Interviewer: What is the target, and where does the binder sit on it?

Designer: It is ADP-ribosylation factor-like protein 2, a small eukaryotic GTPase. The site spans its N-terminal helix, the face of several neighbouring strands and its C-terminal end. The binder is a 69-residue minibinder with two helices.

Interviewer: The target sequence is: MGLLTILKKMKQKERELRLLMLGLDNAGKTTILKKFNGEDIDTISPTLGFNIKTLEHRGFKLNIWDVGGQKSLRSYWRNYFESTDGLIWVVDSADRQRMDCQRELQSLLVEERLAGATLLIFANKQDLPGALSSNAIREALELDSIRSHHWCIQGCSAVTGENLLPGIDWLLDDISSRIFTAD

The starting binder is: GEERERLARAIVRAYAELYRLRDEMRRARRRIKREGESPENVRRAEYLFERYVATEARIKALIRELQAL

How are changes to it judged?

Designer: Each step is compared with the template, the best design so far. All structures and binding outcomes are computational estimates, and none has been measured.

Interviewer: The first step makes Arg4Tyr, Glu5Gln and Met25Leu in the binder's first helix. What happens?

Designer: The combination is predicted to weaken binding. Tyr4 gains a hydrogen bond to the backbone of target Asp42, but Gln5 loses the one glutamate made to target Thr47. Leu25 rests against target Met10, as methionine did. Binder Arg26 also loses its salt bridge to target Glu14. Those losses may matter, but no single substitution can be blamed.

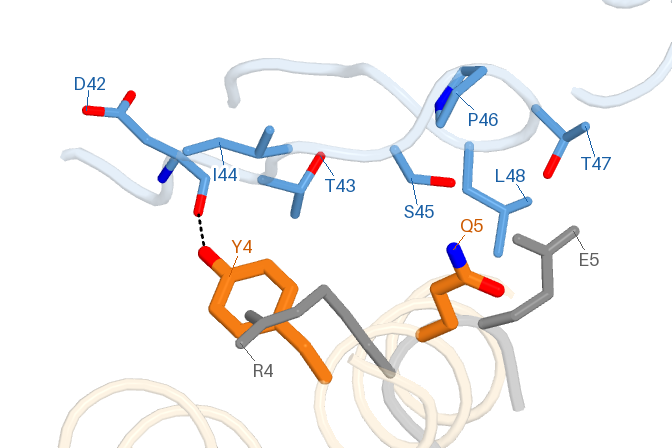
Glu5Gln and Arg4Tyr beside target Asp42 through Leu48, with old side chains gray, new ones orange and target residues blue. Throughout, dashed lines are the polar contacts of just the one model drawn; the text goes by what most predictions agree on, which may be fewer bonds.

Interviewer: What about Ile63Leu, in the second helix?

Designer: Predicted binding is about the same, so the template stays. Both isomers lie against target Ile41, which suggests that this contact is indifferent to where the side chain branches.

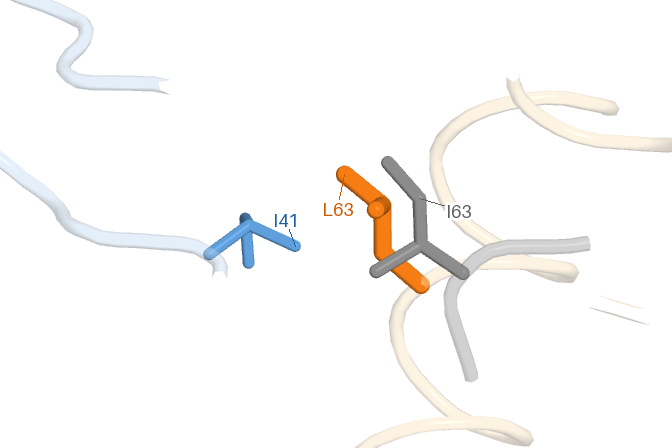
Ile63Leu next to target Ile41.

Interviewer: And Val53Glu, on the same helix?

Designer: It is predicted to strengthen binding and joins the template. Neither side chain makes lasting contact with the target, and the scattered shifts elsewhere offer no clear explanation. Glutamate generally suits an exposed helix better than valine, but that is only a possible reason.

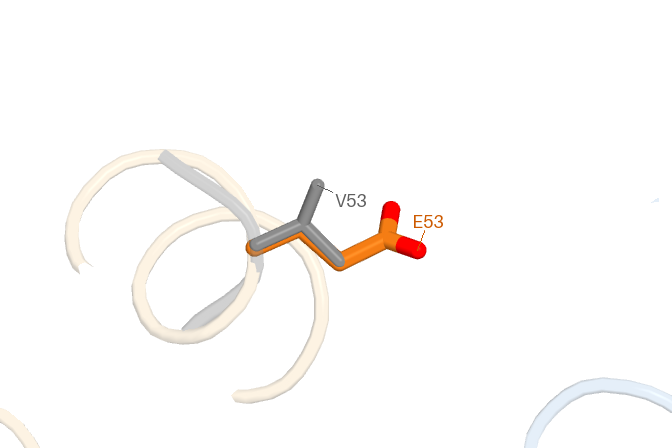
Val53Glu, with no target residue near enough to be shown.

Interviewer: How do Arg30Tyr and Lys33Phe, late in the first helix, fare with Ala68Ser near the binder's end?

Designer: They leave predicted binding essentially unchanged and are not kept. Tyr30 stays against target Ala182 but gives up arginine's hydrogen bonds to the backbone there and at Ile179. Phe33 only grazes target Asp183, where lysine formed a salt bridge. Position 68 stays clear of the target. These polar links to the target's tail seem dispensable, though new hydrogen bonds elsewhere may compensate.

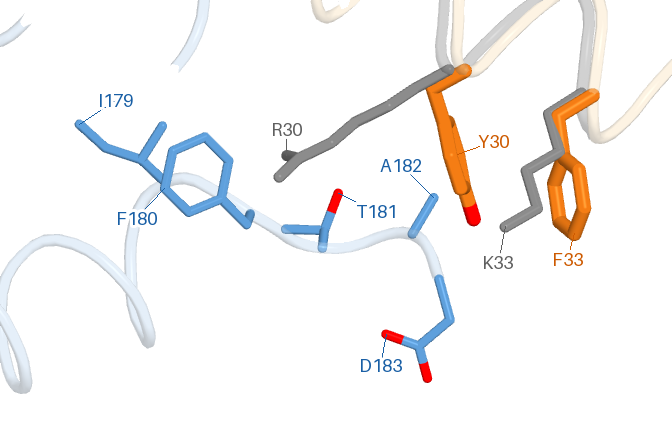
Arg30Tyr and Lys33Phe alongside target Ile179 through Asp183.

Interviewer: What does Gln67Arg do, toward the end of the second helix?

Designer: It makes little difference to predicted binding, and the template stands. Glutamine skims target Asp42 and Ile44, whereas arginine hydrogen-bonds to the backbone of target Asp40. The neighbourhood is acidic, but the new positive charge finds no salt bridge in this model.

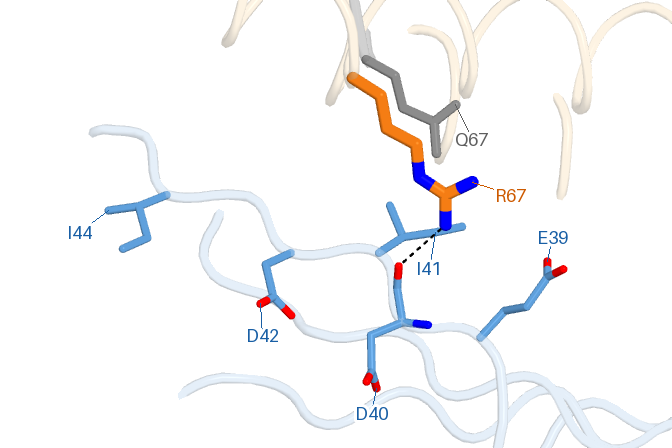
Gln67Arg near target Glu39, Asp40, Asp42 and Ile44.

Interviewer: Next come Val12Leu, Tyr19Phe and Met25Leu in the first helix, with Val42Ile in the second.

Designer: Predicted binding holds level, so none is adopted. Leu12 keeps target Phe50 and Trp65 but loses Tyr80. Phe19, lacking the hydroxyl, cannot hydrogen-bond to target Asn63, yet still lies along Glu16 and Arg18. Leu25 and Ile42 retain target Met10 and Leu3, respectively. Similar hydrophobic shapes appear to do much the same job.

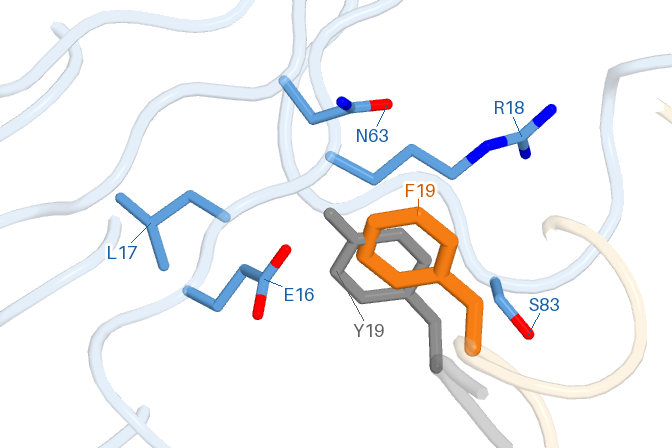
Tyr19Phe among target Glu16, Leu17, Arg18 and Asn63.

Interviewer: What follows from Glu56Met, midway along the second helix?

Designer: This substitution is predicted to weaken binding. Glutamate forms a salt bridge with target Lys13, while methionine finds no stable partner. Removing the charge should ease repulsion from nearby target Glu16, but the bridge is apparently worth more.

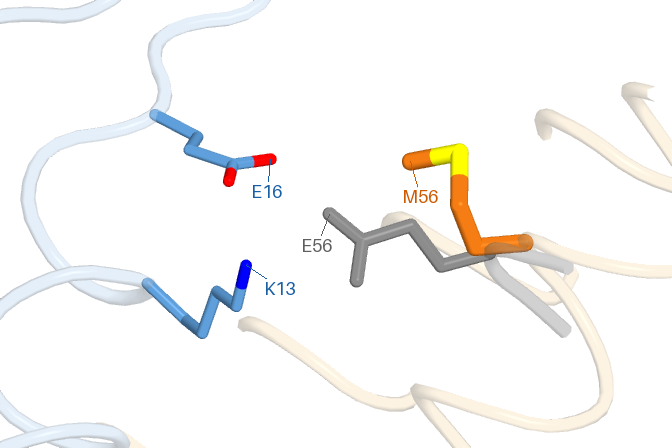
Glu56Met with target Lys13 and Glu16.

Interviewer: And Arg29Met, Arg30Tyr, Ile32Leu and Val42Glu, on either side of the binder's loop?

Designer: Weaker binding is predicted for that set. Met29 lies against the target's N-terminal helix but loses arginine's salt bridge to Glu14 there. Tyr30 no longer holds the target's tail. Leu32 and Glu42 still meet target Leu7 and Leu3, respectively, although a carboxylate is a poor partner for leucine. The cost could come from any of these or from their sum.

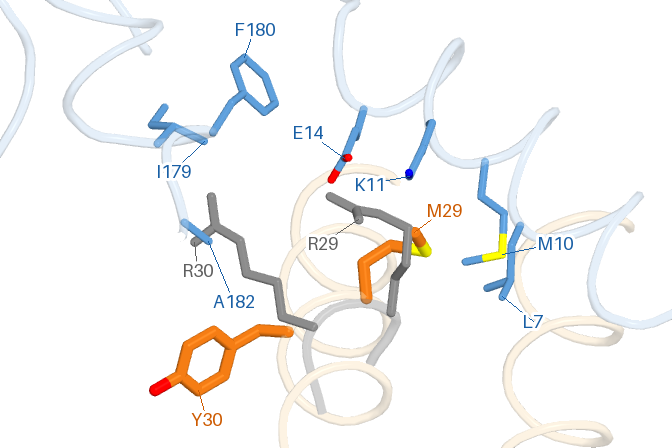
Arg29Met and Arg30Tyr with target Leu7, Met10, Lys11, Glu14, Ile179 and Ala182.

Interviewer: What if the only substitution is Arg29Leu?

Designer: Then predicted binding hardly moves, and arginine stays. Leucine trades the salt bridge with target Glu14 for close contact with Met10, Lys11 and Glu14, and removes a positive charge beside target Lys11. Losing that bridge is therefore unlikely to explain the previous step by itself.

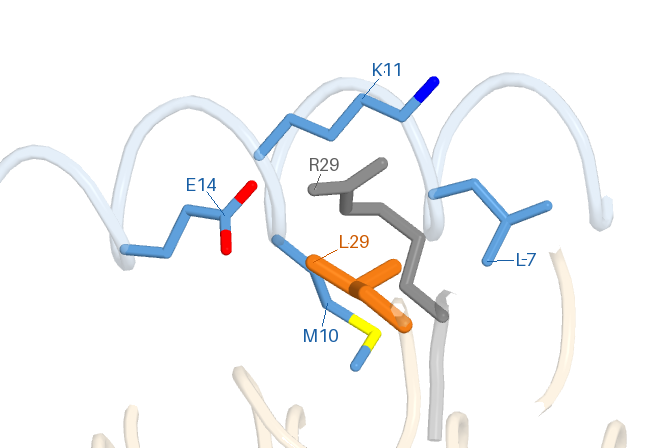
Arg29Leu beside target Leu7, Met10, Lys11 and Glu14.

Interviewer: How about Ala16Asn and Arg30Tyr in the first helix, plus Phe49Leu in the second?

Designer: Together they are predicted to strengthen binding, and all three enter the template. Asn16 hydrogen-bonds to target Arg18, where alanine only brushed Glu82 and Ser83. Leu49 lets go of target Met1 but keeps Ile6, Lys9 and Met10. Tyr30 replaces arginine's hydrogen bonds with a glancing touch on the target's tail. The new polar contact or leucine's fit could be responsible, but neither is isolated.

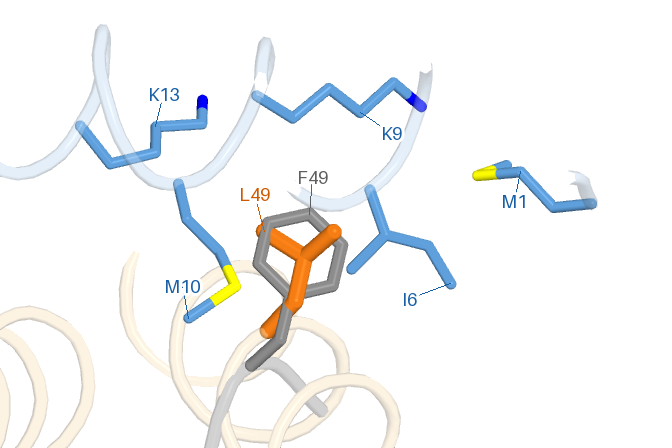
Phe49Leu with target Met1, Ile6, Lys9 and Met10.

Interviewer: The next step spreads Asn16Lys, Arg29Asn, Val42Thr and Glu56Ala over both helices.

Designer: No real change in binding is predicted, so the template remains. Lys16 hydrogen-bonds to the backbone of target Asn79 instead of to Arg18. Asn29 swaps the salt bridge for hydrogen bonds to target Glu14 and the Met10 backbone, and Thr42 keeps target Leu3. Ala56 loses the bridge to target Lys13, so that loss can be tolerated, perhaps because the other changes offset it.

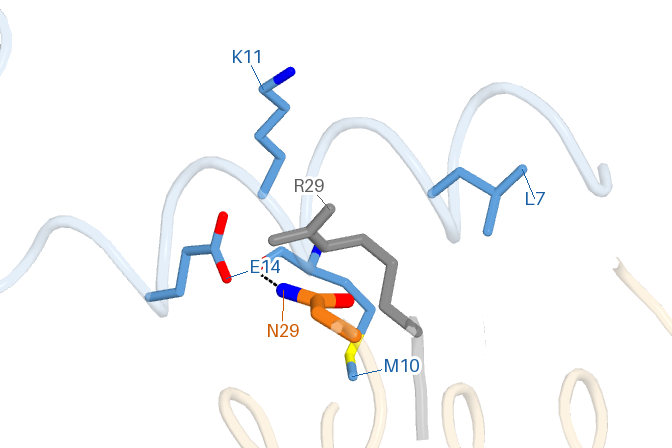
Arg29Asn near target Leu7, Met10, Lys11 and Glu14.

Interviewer: What of Ala8Gly in the first helix, with Ala61Ser, Ile63Lys and Gln67Arg in the second?

Designer: This group is predicted to strengthen binding and is carried forward whole. Where isoleucine leaned on target Ile44, Lys63 forms a salt bridge with Asp42 and a hydrogen bond to Thr54. Arg67 bridges to target Glu39 and Asp42. Gly8 loses alanine's contact with target Pro46, and position 61 remains off the interface. Matching the acidic patch is a plausible cause, although Gln67Arg alone made no difference on an earlier template.

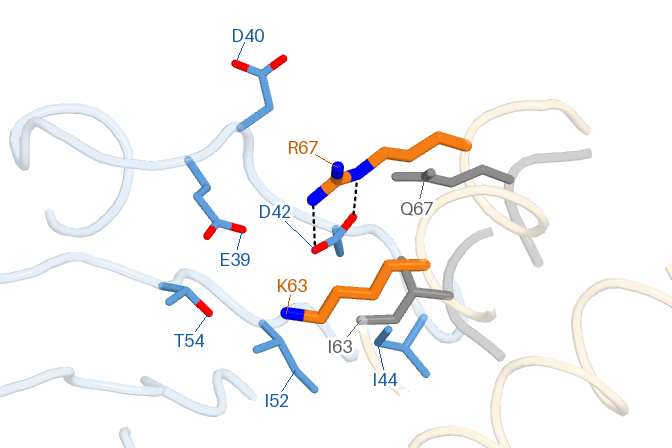
Ile63Lys and Gln67Arg with target Glu39, Asp42, Ile44 and Thr54.

Interviewer: Back at position 53, what does Glu53Thr do?

Designer: Binding is expected to stay about the same, and glutamate is retained. It skirts target Lys9 and Lys13, while threonine just reaches Lys13. A negative charge here seems unnecessary, and since threonine branches like valine, helix preference is a doubtful explanation for the earlier gain.

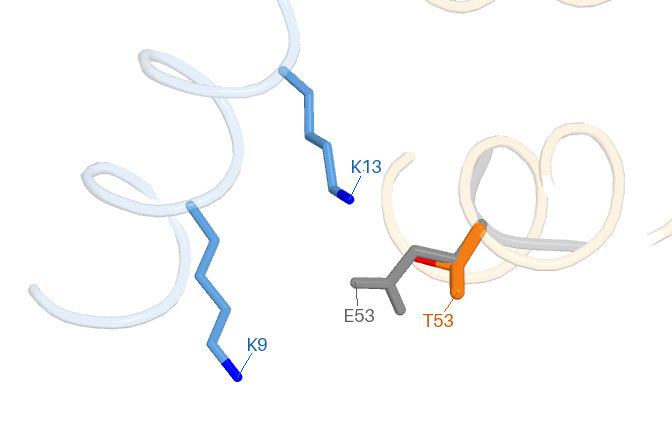
Glu53Thr near target Lys9 and Lys13.

Interviewer: And Tyr30Trp, in the first helix?

Designer: That is neutral for predicted binding, so tyrosine stays. Either ring rests on target Ala182, and the larger one finds nothing more to hold.

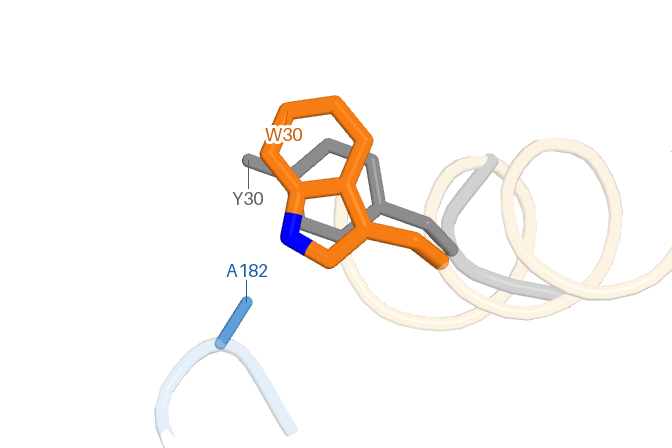
Tyr30Trp next to target Ala182.

Interviewer: How does Tyr52Asp fare, in the second helix?

Designer: It is predicted to weaken binding. Tyrosine lies along target Lys13 and hydrogen-bonds to its backbone and to target Glu16. Aspartate gains a salt bridge with Lys13 but loses those bonds, and binder Arg22 loses its hold on the backbone of target Glu16. Tyrosine's reach and hydroxyl appear more useful than an added charge pair.

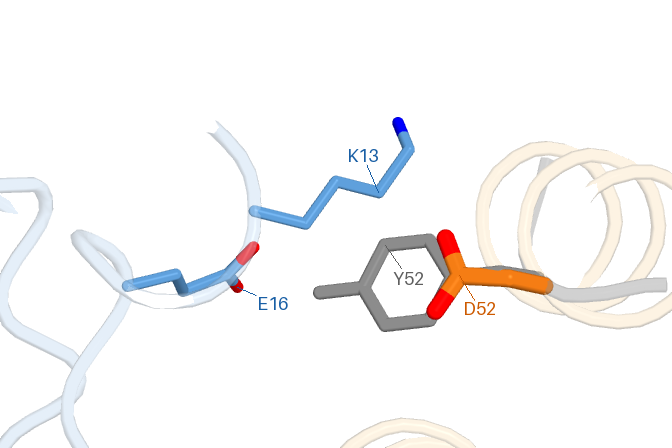
Tyr52Asp with target Lys13 and Glu16.

Interviewer: One turn along, what about Glu56Trp?

Designer: The prediction is again weaker binding. Tryptophan hydrogen-bonds to target Glu16 and touches Asn63, but gives up the salt bridge to Lys13. As with methionine, that loss seems costly unless something makes up for it, and these new contacts apparently do not.

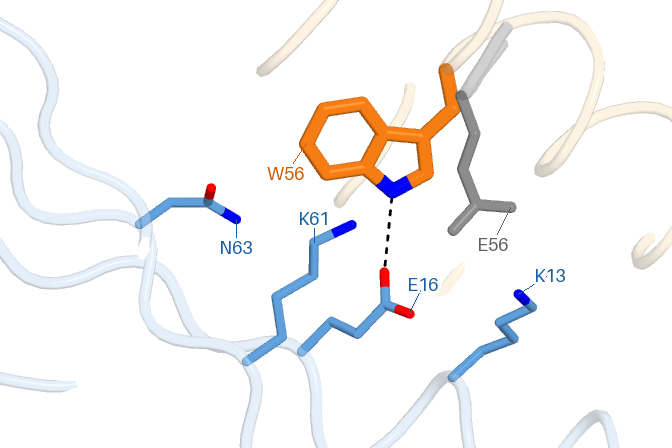
Glu56Trp among target Lys13, Glu16, Lys61 and Asn63.

Interviewer: Now take Tyr15Ala, Asn16Ala and Met25Leu in the first helix, with Glu53Val in the second.

Designer: These are predicted to weaken binding. Tyr15 covers Ile52, Asn63 and Trp65 on the target's strands, whereas alanine reaches only Trp65. Ala16 drops the hydrogen bond to target Arg18. Leu25 keeps target Met10, and Val53 stays at the fringe. Removing the ring is a likely cost, but the step also reverses substitutions from earlier gains, so the effects cannot be separated.

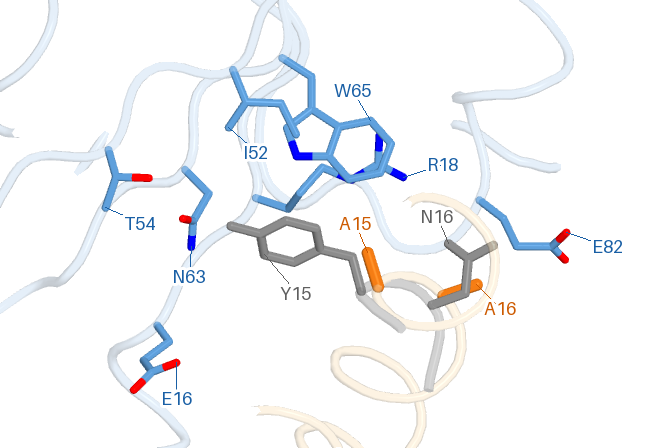
Tyr15Ala and Asn16Ala with target Arg18, Ile52, Asn63 and Trp65.

Interviewer: What happens with Tyr19Met and Arg26Met in the first helix and Val42Tyr in the second?

Designer: Predicted binding is comparable, and the template is unchanged. Met19 stays against target Glu16, Arg18 and Ser83 without the hydrogen bond to Asn63. Met26 loses the salt bridge to target Glu14 but still lies against it and Ile179, adding Phe180. Tyr42 keeps target Leu3, adds Ile6 and hydrogen-bonds to the Met1 backbone. These gains may balance the lost polar contacts.

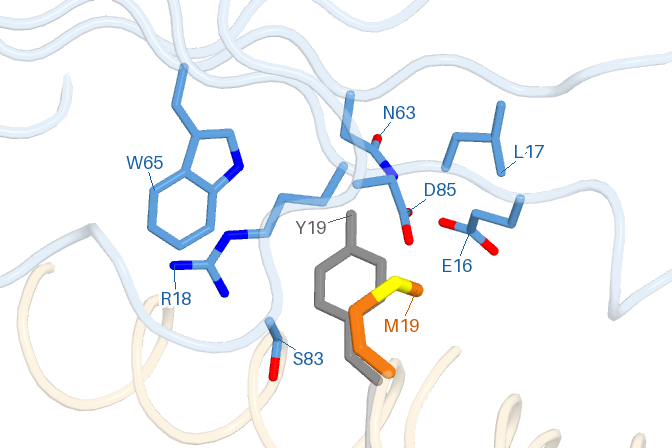
Tyr19Met among target Glu16, Arg18, Asn63 and Ser83.

Interviewer: Which design comes out best overall?

Designer: The one carrying Ala8Gly, Ala16Asn, Arg30Tyr, Phe49Leu, Val53Glu, Ala61Ser, Ile63Lys and Gln67Arg. It is predicted to bind far more strongly than the starting binder, and its interface is modelled with confidence.

Its sequence is: GEERERLGRAIVRAYNELYRLRDEMRRARYRIKREGESPENVRRAEYLLERYEATEARIKSLKRELRAL

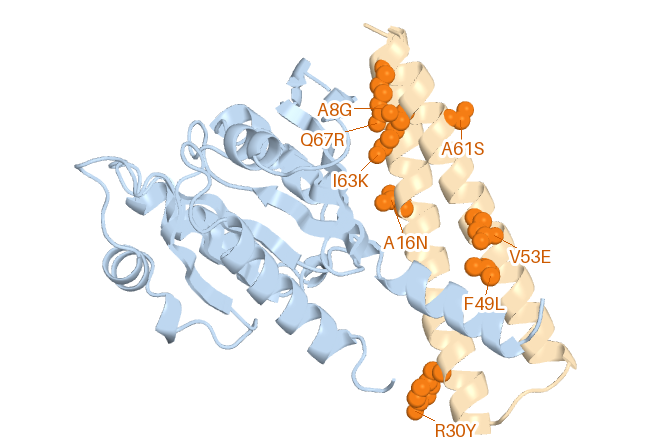
The whole final complex, with the target pale blue, the binder pale orange and side chains that differ from the start as orange spheres.

Interviewer: So what does this target want from a binder?

Designer: The predictions favor hydrophobic cover on two surfaces. Binder Val12 and the ring of Tyr15 cover the target's strands around Phe50, Ile52 and Trp65. Binder Met25, Ile32, Val42 and Leu49 line its N-terminal helix, where similar side chains are often tolerated.

Around these, they favor well-placed polar groups: binder Tyr52 and Glu56 at target Lys13, binder Asn16 at target Arg18, and positive side chains at binder positions 63 and 67 facing the target's Glu39 and Asp42 patch. The support for positions 15, 16, 49, 63 and 67 comes from grouped substitutions. Binder positions 19, 26, 29 and 30 contact the target but accept some variety.

They argue against replacing Tyr52 with a short acid, exchanging Glu56 alone for a large hydrophobic residue, and probably stripping away the ring of Tyr15. A new salt bridge or hydrogen bond has to be weighed against the contacts it displaces.